Student: The target is a bacterial GatB/YqeY domain-containing protein, with this sequence: MSLLERVQKDMVSAMKAKEELRLNAIRMIKAALLKHKADTMQEADEAAEMKILSSLIKQRRESADMFRKGGREDQALKEEAELKLIEGYMPAAAGEEEIERAIEAAMAETGITSLKQMGVVMKAAQAKLAGKRVDGKAMSEKVRSKLS

The starting antibody Fv is: VH: DVQLQESGPSLVKPSQTLSLTCSVTGDSITRGFASWIRKFPGNRLEYMGYVVNGEFRHYNPSLKSRISITRDTSKNQYYLDLNSVTTEDTATYYCANEELDYWGQGTLVTVSA VL: DIVLTQSPATLSVTPGNSVSLSCRASQSVKELLHWYQQKSHESPRLLIKFADFRESGIPSRFSGSGSGTDFTLSINSVETEDFGMYFCQQNKGLTFTFGGGTKLEIK

Predicted starting complex, target first:
Amino acid sequence: MSLLERVQKDMVSAMKAKEELRLNAIRMIKAALLKHKADTMQEADEAAEMKILSSLIKQRRESADMFRKGGREDQALKEEAELKLIEGYMPAAAGEEEIERAIEAAMAETGITSLKQMGVVMKAAQAKLAGKRVDGKAMSEKVRSKLS
Amino acid sequence: DVQLQESGPSLVKPSQTLSLTCSVTGDSITRGFASWIRKFPGNRLEYMGYVVNGEFRHYNPSLKSRISITRDTSKNQYYLDLNSVTTEDTATYYCANEELDYWGQGTLVTVSA
Amino acid sequence: DIVLTQSPATLSVTPGNSVSLSCRASQSVKELLHWYQQKSHESPRLLIKFADFRESGIPSRFSGSGSGTDFTLSINSVETEDFGMYFCQQNKGLTFTFGGGTKLEIK
Repeated sequence: MSLLERVQKDMVSAMKAKEELRLNAIRMIKAALLKHKADTMQEADEAAEMKILSSLIKQRRESADMFRKGGREDQALKEEAELKLIEGYMPAAAGEEEIERAIEAAMAETGITSLKQMGVVMKAAQAKLAGKRVDGKAMSEKVRSKLS
Repeated sequence: DVQLQESGPSLVKPSQTLSLTCSVTGDSITRGFASWIRKFPGNRLEYMGYVVNGEFRHYNPSLKSRISITRDTSKNQYYLDLNSVTTEDTATYYCANEELDYWGQGTLVTVSA
Repeated sequence: DIVLTQSPATLSVTPGNSVSLSCRASQSVKELLHWYQQKSHESPRLLIKFADFRESGIPSRFSGSGSGTDFTLSINSVETEDFGMYFCQQNKGLTFTFGGGTKLEIK
């Protein structure tokens, strides 16, 4: 089930339960997915879905920070509540042990031991973590450490 | 409860712009989803276009050069503009939400010389 | 754009009998196909969403089935208040479309 199909079905439940913040989160996701479809003439794949969700989360965090700096704690909390609901559509985060195993498997599979080819190891490890959210900076640091 | 109500002229001359308002009560439209649909004589329905979260608008390609959907969040209203109308644009016009479970009552617009 | 073809255009039925209305899509819409009823002088009313999910308050004599390109709305034991127009609508594509409708009338 695509993210667009999932949010369209969840919208029914949120409307009937009058869950205002949940509806707001769903409508933001839906708008971004429809814009992607119009811009590219294609449905968003998993990578595009994750990029869209990450962007929305970033925007909500920035908005919450701005409200808090302006003394609007109530609005900041609303932004953060919407942020949490958007996060609920992200795949589960890969744990540290999962990331370590993926890097080790990628190094074994590629046979790479040099930092000059770190990008190949990164790509192979990311493929082994498909369906999981991964902090790219943290994974990069772990790969670099193992190839040093 | 959410309610939608269309308003605007009932008679428009050919080549003019048809302008309709959808007034929403019972919910804020700031992050809303709204649709414009029309019913022709002969009971054919046409999905004219929609707006989501005020950020994304899509129009039926048959109308794309003539249609505009806008809104004013301070008035809690959506707007439909249809340029260069002909007698073929005679229809009952509806606004509705994204699931089409809340519809306005509809407003009949006749395009006549 | 995705074309929805409804058949028959008109269906005459004696109250108490059962009927089936067809909607065929020009390409797959998966389950993103919805059914509406419109009686004279009324706004359309949502009956079935996502091919087979009956909207709250809709009588159990209405049911939907299908996926992909072929969809059916079934009305068990038609009642006099069921006469009117029936439309299918898809929101799988970027441009949302309605079918041409089926008129359900008394025989």

Tutor: All structures and effects on binding here come from computation, not experiment.

Student: Numbering sequentially along the heavy chain (HC) and light chain (LC), what happens with HC Gly32 to Asp in CDR-H1 and HC Phe56 to Tyr in CDR-H2?

Tutor: The candidate is about as good a predicted binder as the start, which remains the parent. HC Asp32 grazes target Asn24, where glycine grazed Arg27. HC Phe56 lay against target Leu34, Lys35 and Ala38, while tyrosine meets Ala31 and Lys35 in a shifted pose. HC Glu99 gains a salt bridge to target Arg27, but LC Lys92 loses one to Glu43, so gains and losses may cancel.

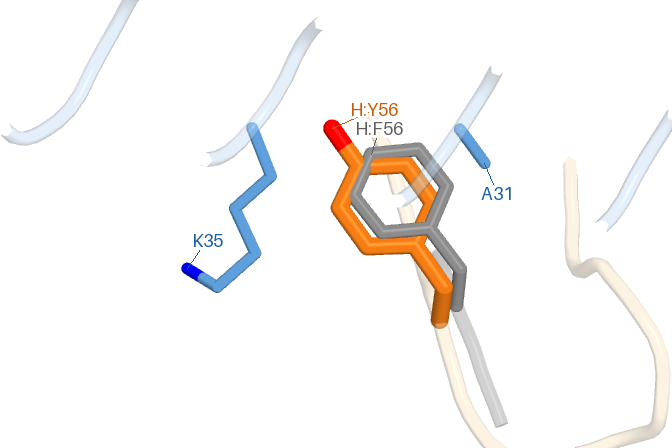
HC Phe56 to Tyr by target Ala31 and Lys35, with the old binder laid onto the new pose, the old side chain gray, the new orange and target residues blue. Each close-up shows one of several predicted models, with close polar atoms joined by dashes; the description keeps to bonds found in a majority of the models.

Student: What about HC Asn53 to Phe in CDR-H2, with LC Asn91 to Lys in CDR-L3?

Tutor: That is a far poorer predicted binder, with no reliable docking arrangement. HC Asn53 only brushed target Met28 and Ala31, and LC Asn91 brushed Gln8. Either longer side chain might crowd the interface.

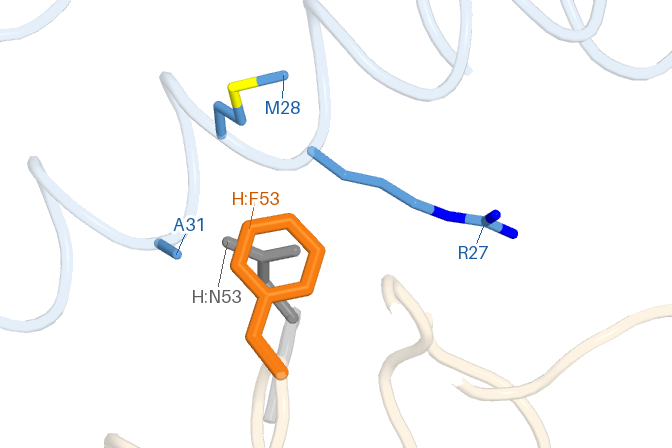
HC Asn53 to Phe near target Arg27, Met28 and Ala31.

Student: And HC Asn53 to Pro, with HC Asn97 to Asp in CDR-H3?

Tutor: This is a better predicted binder and becomes the parent. HC Pro53 lightly touches target Arg27 and Ala31, and HC Asp97 grazes Met15 as asparagine did. The gains lie elsewhere: HC Phe33 packs against target Ala31, HC Glu99 forms a salt bridge with Lys30, and LC Asn91 hydrogen-bonds to Gln8. Proline may stiffen its loop and aspartate may suit this basic surface, but their effects can't be separated.

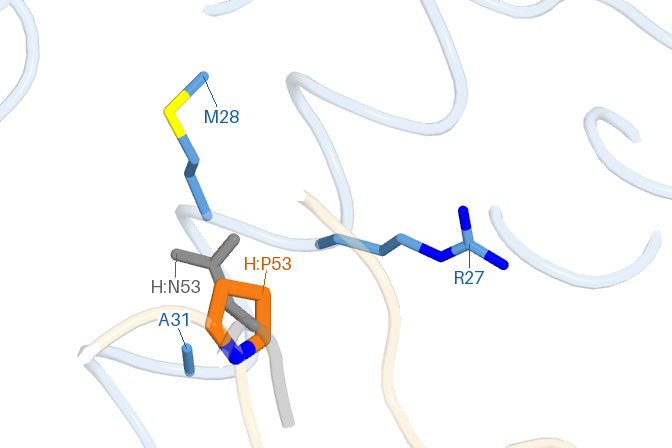
HC Asn53 to Pro beside target Arg27, Met28 and Ala31.

Student: Suppose we take HC Pro53 to Ser and LC Phe50 to Tyr in CDR-L2?

Tutor: The result is a much poorer predicted binder that lacks a dependable pose. LC Phe50 rested on target Gln8, Lys9 and Val12, where an added hydroxyl might be buried without a partner. Serine also gives up proline's backbone restraint, so either could be responsible.

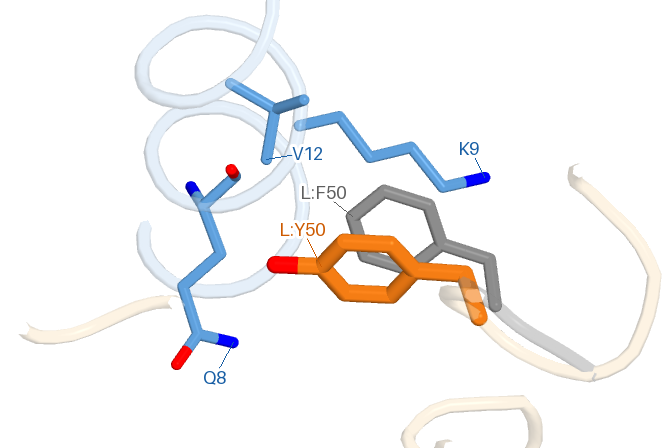
LC Phe50 to Tyr, laid onto the parent's pose, near target Gln8, Lys9 and Val12.

Student: How does LC Asn91 to Leu do alone?

Tutor: It is a far poorer predicted binder, and its placement is uncertain. Leucine is similar in size but cannot make asparagine's hydrogen bond to target Gln8, which suggests that this spot needs a compact polar group.

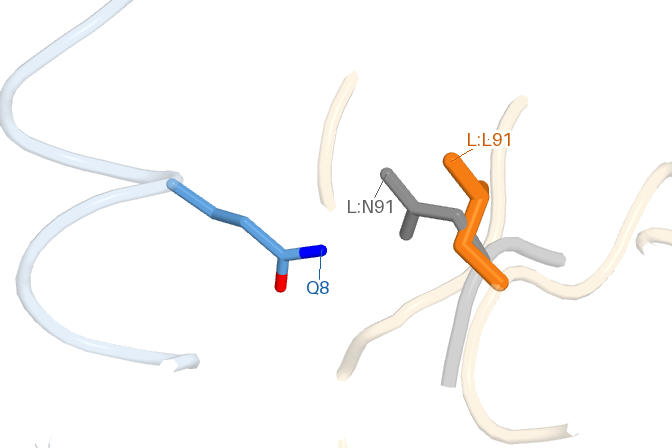
LC Asn91 to Leu next to target Gln8.

Student: What of HC Arg31 to Lys, in CDR-H1?

Tutor: That gives a much poorer predicted binder with no settled pose. HC Arg31 packed against target Asn24 and Met28 and made salt bridges to Glu79 and Glu82, despite the like charge of nearby Arg60. Lysine keeps the charge, so arginine's reach and broad, hydrogen-bonding guanidinium group probably matter.

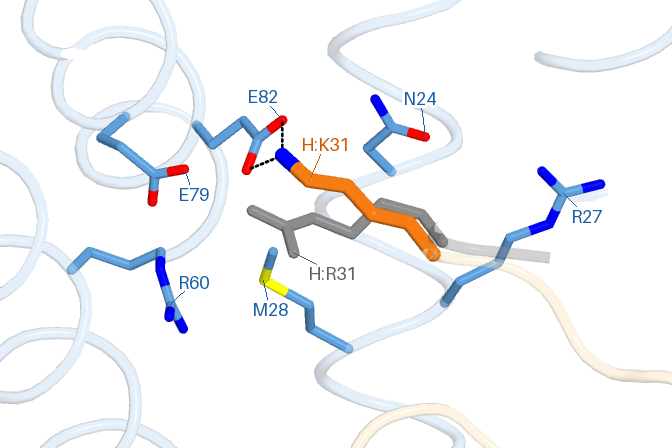
HC Arg31 to Lys among target Asn24, Arg27, Met28, Arg60, Glu79 and Glu82.

Student: How about HC Phe33 to Glu in CDR-H1, plus HC Pro53 to Trp?

Tutor: The pair makes a far poorer predicted binder, without a credible docking. HC Phe33 covered target Arg27, Lys30, Ala31 and Leu34. Glutamate complements the charges there but gives up the ring's nonpolar packing, while tryptophan may be too large for proline's place beside target Ala31.

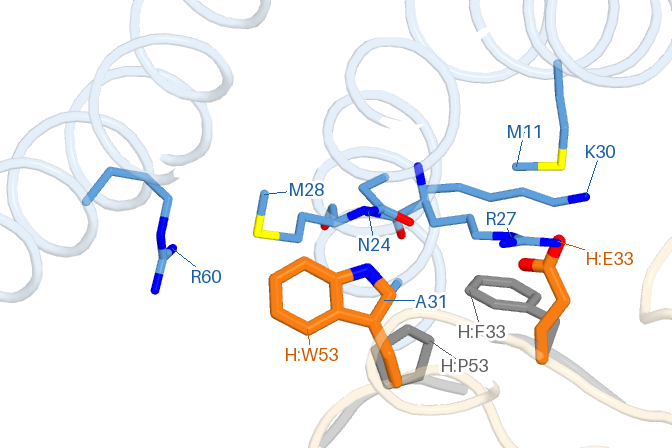
HC Pro53 to Trp and HC Phe33 to Glu, laid onto the parent's pose, near target Arg27, Met28, Lys30 and Ala31.

Student: What does LC Gly93 to Ala do in CDR-L3?

Tutor: It yields a poorer predicted binder. Both residues just skim target Lys37, yet LC Asn91 loses its hydrogen bond to Gln8, and HC Phe33 comes away from Arg27 and Lys30. Glycine may permit a loop shape that the added methyl disturbs.

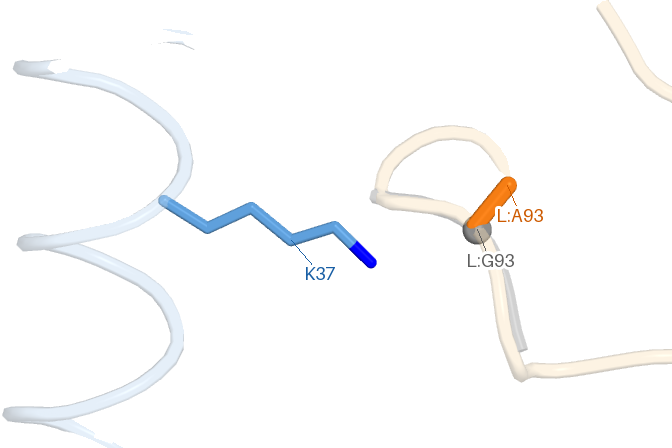
LC Gly93 to Ala by target Lys37.

Student: And HC Phe33 to Tyr, with HC Glu98 to Tyr in CDR-H3?

Tutor: This candidate is a much poorer predicted binder and cannot be placed reliably. HC Glu98 touched target Met11 and formed a salt bridge with Arg27, which neutral tyrosine cannot do. The new hydroxyl at HC position 33 could also upset the packing around target Ala31.

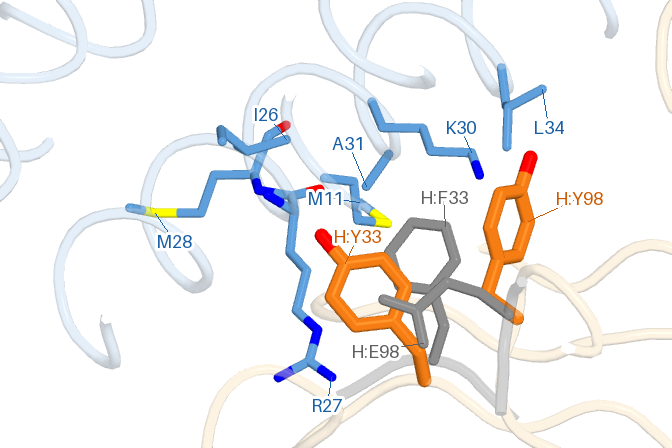
HC Phe33 to Tyr and HC Glu98 to Tyr, laid onto the parent's pose, near target Met11, Arg27, Lys30, Ala31 and Leu34.

Student: What happens with HC Phe56 to Trp and LC Asn91 to Gly?

Tutor: We get a far poorer predicted binder with no convincing pose. Tryptophan may not fit where phenylalanine met target Leu34, Lys35 and Ala38. Glycine, like leucine earlier, removes the amide that bonded to target Gln8, which might be enough by itself.

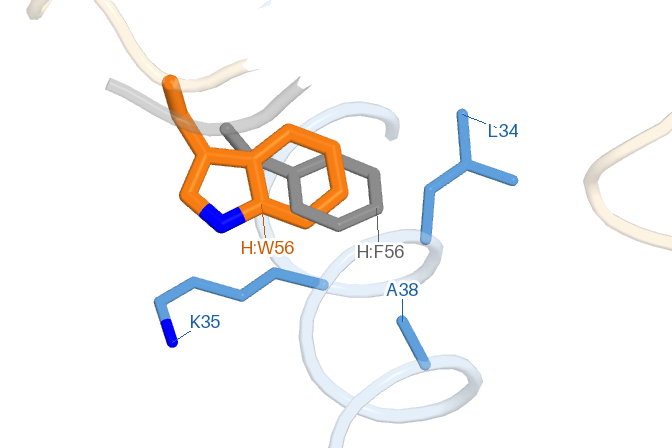
HC Phe56 to Trp, laid onto the parent's pose, against target Leu34, Lys35 and Ala38.

Student: Consider HC Phe33 to Met, with HC Tyr102 to Leu in CDR-H3.

Tutor: It is a much poorer predicted binder, with its docking unresolved. HC Phe33 lay across the target helix around Ala31, and HC Tyr102 against target Met15. Both replacements are hydrophobic, so flat ring shape may count at one or both sites.

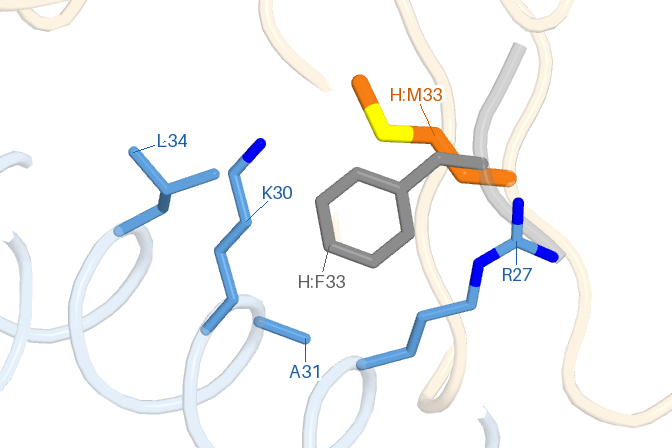
HC Phe33 to Met near target Arg27, Lys30, Ala31 and Leu34.

Student: What about HC Tyr50 to Gly in CDR-H2 and HC Asp101 to Glu in CDR-H3?

Tutor: Together they give a far poorer predicted binder that finds no clear pose. Glycine removes the ring that leaned on target Leu34 and could leave a cavity. HC Asp101 had no lasting target contact, so contacts cannot explain any part it plays.

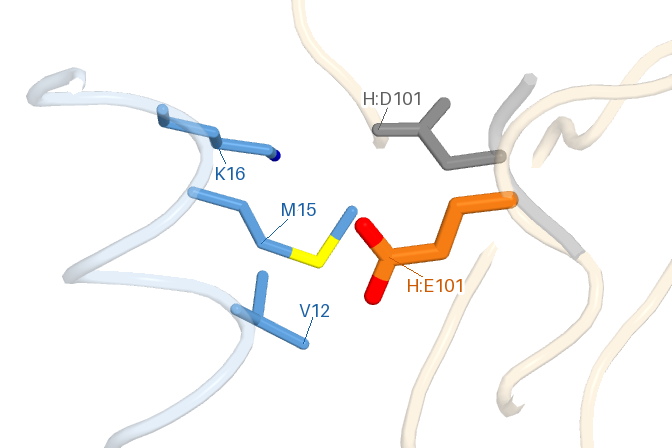
HC Asp101 to Glu, laid onto the parent's pose, with target Val12, Met15 and Lys16.

Student: And LC Leu94 to Lys, in CDR-L3?

Tutor: This single mutation makes a much poorer predicted binder, with no trustworthy placement. Leucine nestled against target Leu34, Lys37 and Ala38. Lysine likely fares badly because it brings positive charge to a largely nonpolar patch beside another lysine.

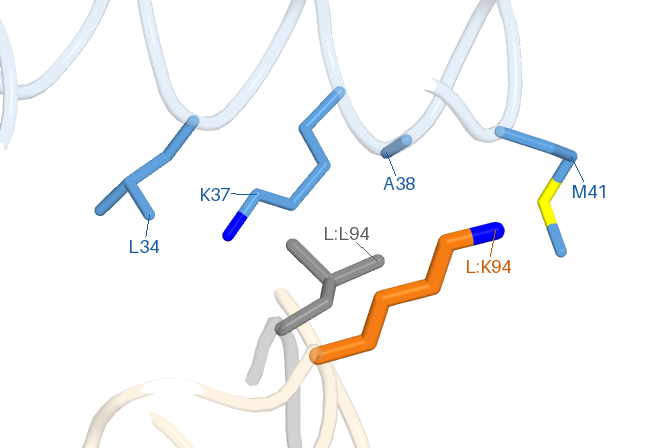
LC Leu94 to Lys, laid onto the parent's pose, near target Leu34, Lys37, Ala38 and Met41.

Student: How do HC Val52 to Ala in CDR-H2 and LC Lys92 to Tyr in CDR-L3 fare?

Tutor: They make a better predicted binder, and both carry forward. LC Tyr92 keeps the backbone hydrogen bond to target Lys37 and packs against Glu43 in place of a salt bridge. HC Ala52 only grazes target Ala31, where valine packed, but neighboring HC Pro53 settles onto Arg27. LC Leu32 gains target Leu4 and Gln8, while LC Lys30 loses its salt bridge to Glu5. Closer packing may outweigh the lost charge pairs, though neither mutation can take sole credit.

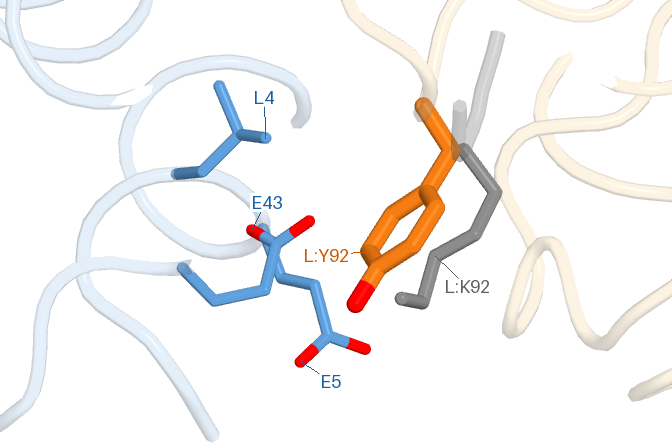
LC Lys92 to Tyr near target Leu4, Glu5 and Glu43.

Student: What follows from HC Asp97 to Val and HC Glu99 to Asn, both in CDR-H3?

Tutor: The candidate is a poorer predicted binder than the new parent. HC Glu99 hydrogen-bonded to target Gln8, packed against Met11 and Met15, and paired with Lys30, whereas asparagine merely brushes Met11. Valine loses aspartate's faint touch on target Met15. Removing acids from a loop facing basic residues plausibly contributes.

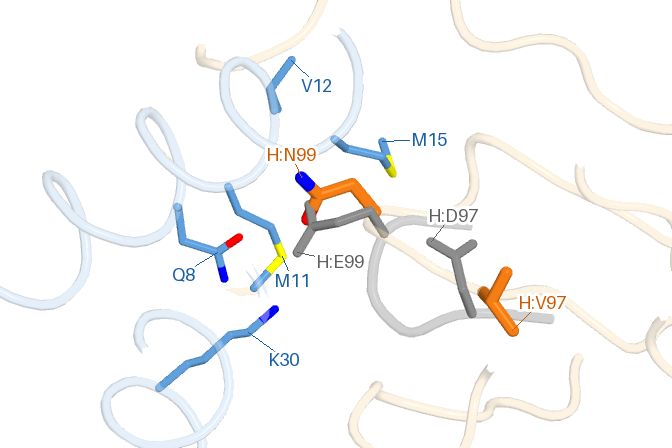
HC Glu99 to Asn and HC Asp97 to Val near target Gln8, Met11, Val12, Met15 and Lys30.

Student: And LC Lys30 to Leu, in CDR-L1?

Tutor: That is a better predicted binder, and it replaces the parent. Lysine lay against target Glu5, no longer making a salt bridge, while leucine packs against Lys9, where a neutral side chain avoids repulsion. The pose shifts, bringing LC Phe50 onto target Met11 and Met15 and framework LC Lys49 onto Met15. This nonpolar packing may outweigh HC Tyr50 leaving target Leu34 and HC Glu99 leaving Met11 and Lys30.

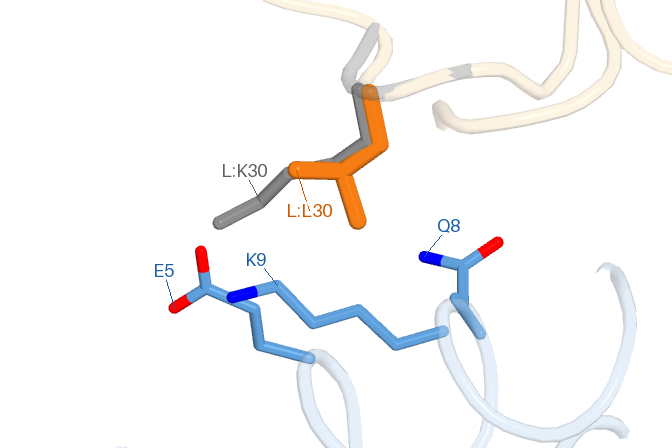
LC Lys30 to Leu, with the old binder laid onto the new pose, near target Glu5, Gln8 and Lys9.

Student: Which design comes out best overall?

Tutor: That one, a far better predicted binder than the start, with a confidently modelled interface. It carries HC Ala52, Pro53 and Asp97, and LC Leu30 and Tyr92: VH: DVQLQESGPSLVKPSQTLSLTCSVTGDSITRGFASWIRKFPGNRLEYMGYVAPGEFRHYNPSLKSRISITRDTSKNQYYLDLNSVTTEDTATYYCADEELDYWGQGTLVTVSA VL: DIVLTQSPATLSVTPGNSVSLSCRASQSVLELLHWYQQKSHESPRLLIKFADFRESGIPSRFSGSGSGTDFTLSINSVETEDFGMYFCQQNYGLTFTFGGGTKLEIK

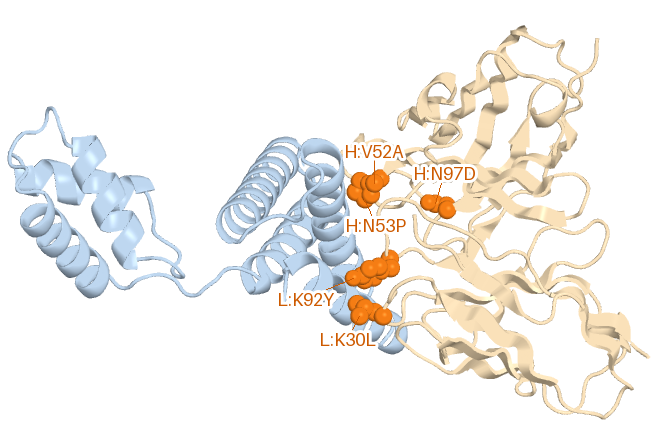
The final complex, with the target pale blue, the binder pale orange and side chains that differ from the start as orange spheres.

Student: So what does this target want from a binder?

Tutor: The predictions favor nonpolar packing along its helices. In the final model, HC Phe33 and Pro53 meet target Ala31, HC Phe56 and LC Leu94 cover Leu34 and Ala38, and LC Phe50 covers Met11, Val12 and Met15. Uncharged LC Leu30 and Tyr92 lie against target Lys9 and Gln8.

They also favor well-placed charges: arginine at HC position 31 for target Glu79 and Glu82, HC Glu98 and Glu99 for Arg27, and LC Glu31 and Asp52 for Lys16. CDR-L3 appears to prefer asparagine at 91, which ends up in a backbone hydrogen bond with target Lys30, and glycine at 93.

The clearest things to avoid are lysine at HC 31 or LC 94, leucine at LC 91 and alanine at LC 93. Replacing HC Phe33, putting large rings at HC 53 and stripping acids from CDR-H3 also look unfavorable, though that evidence comes only from paired mutations.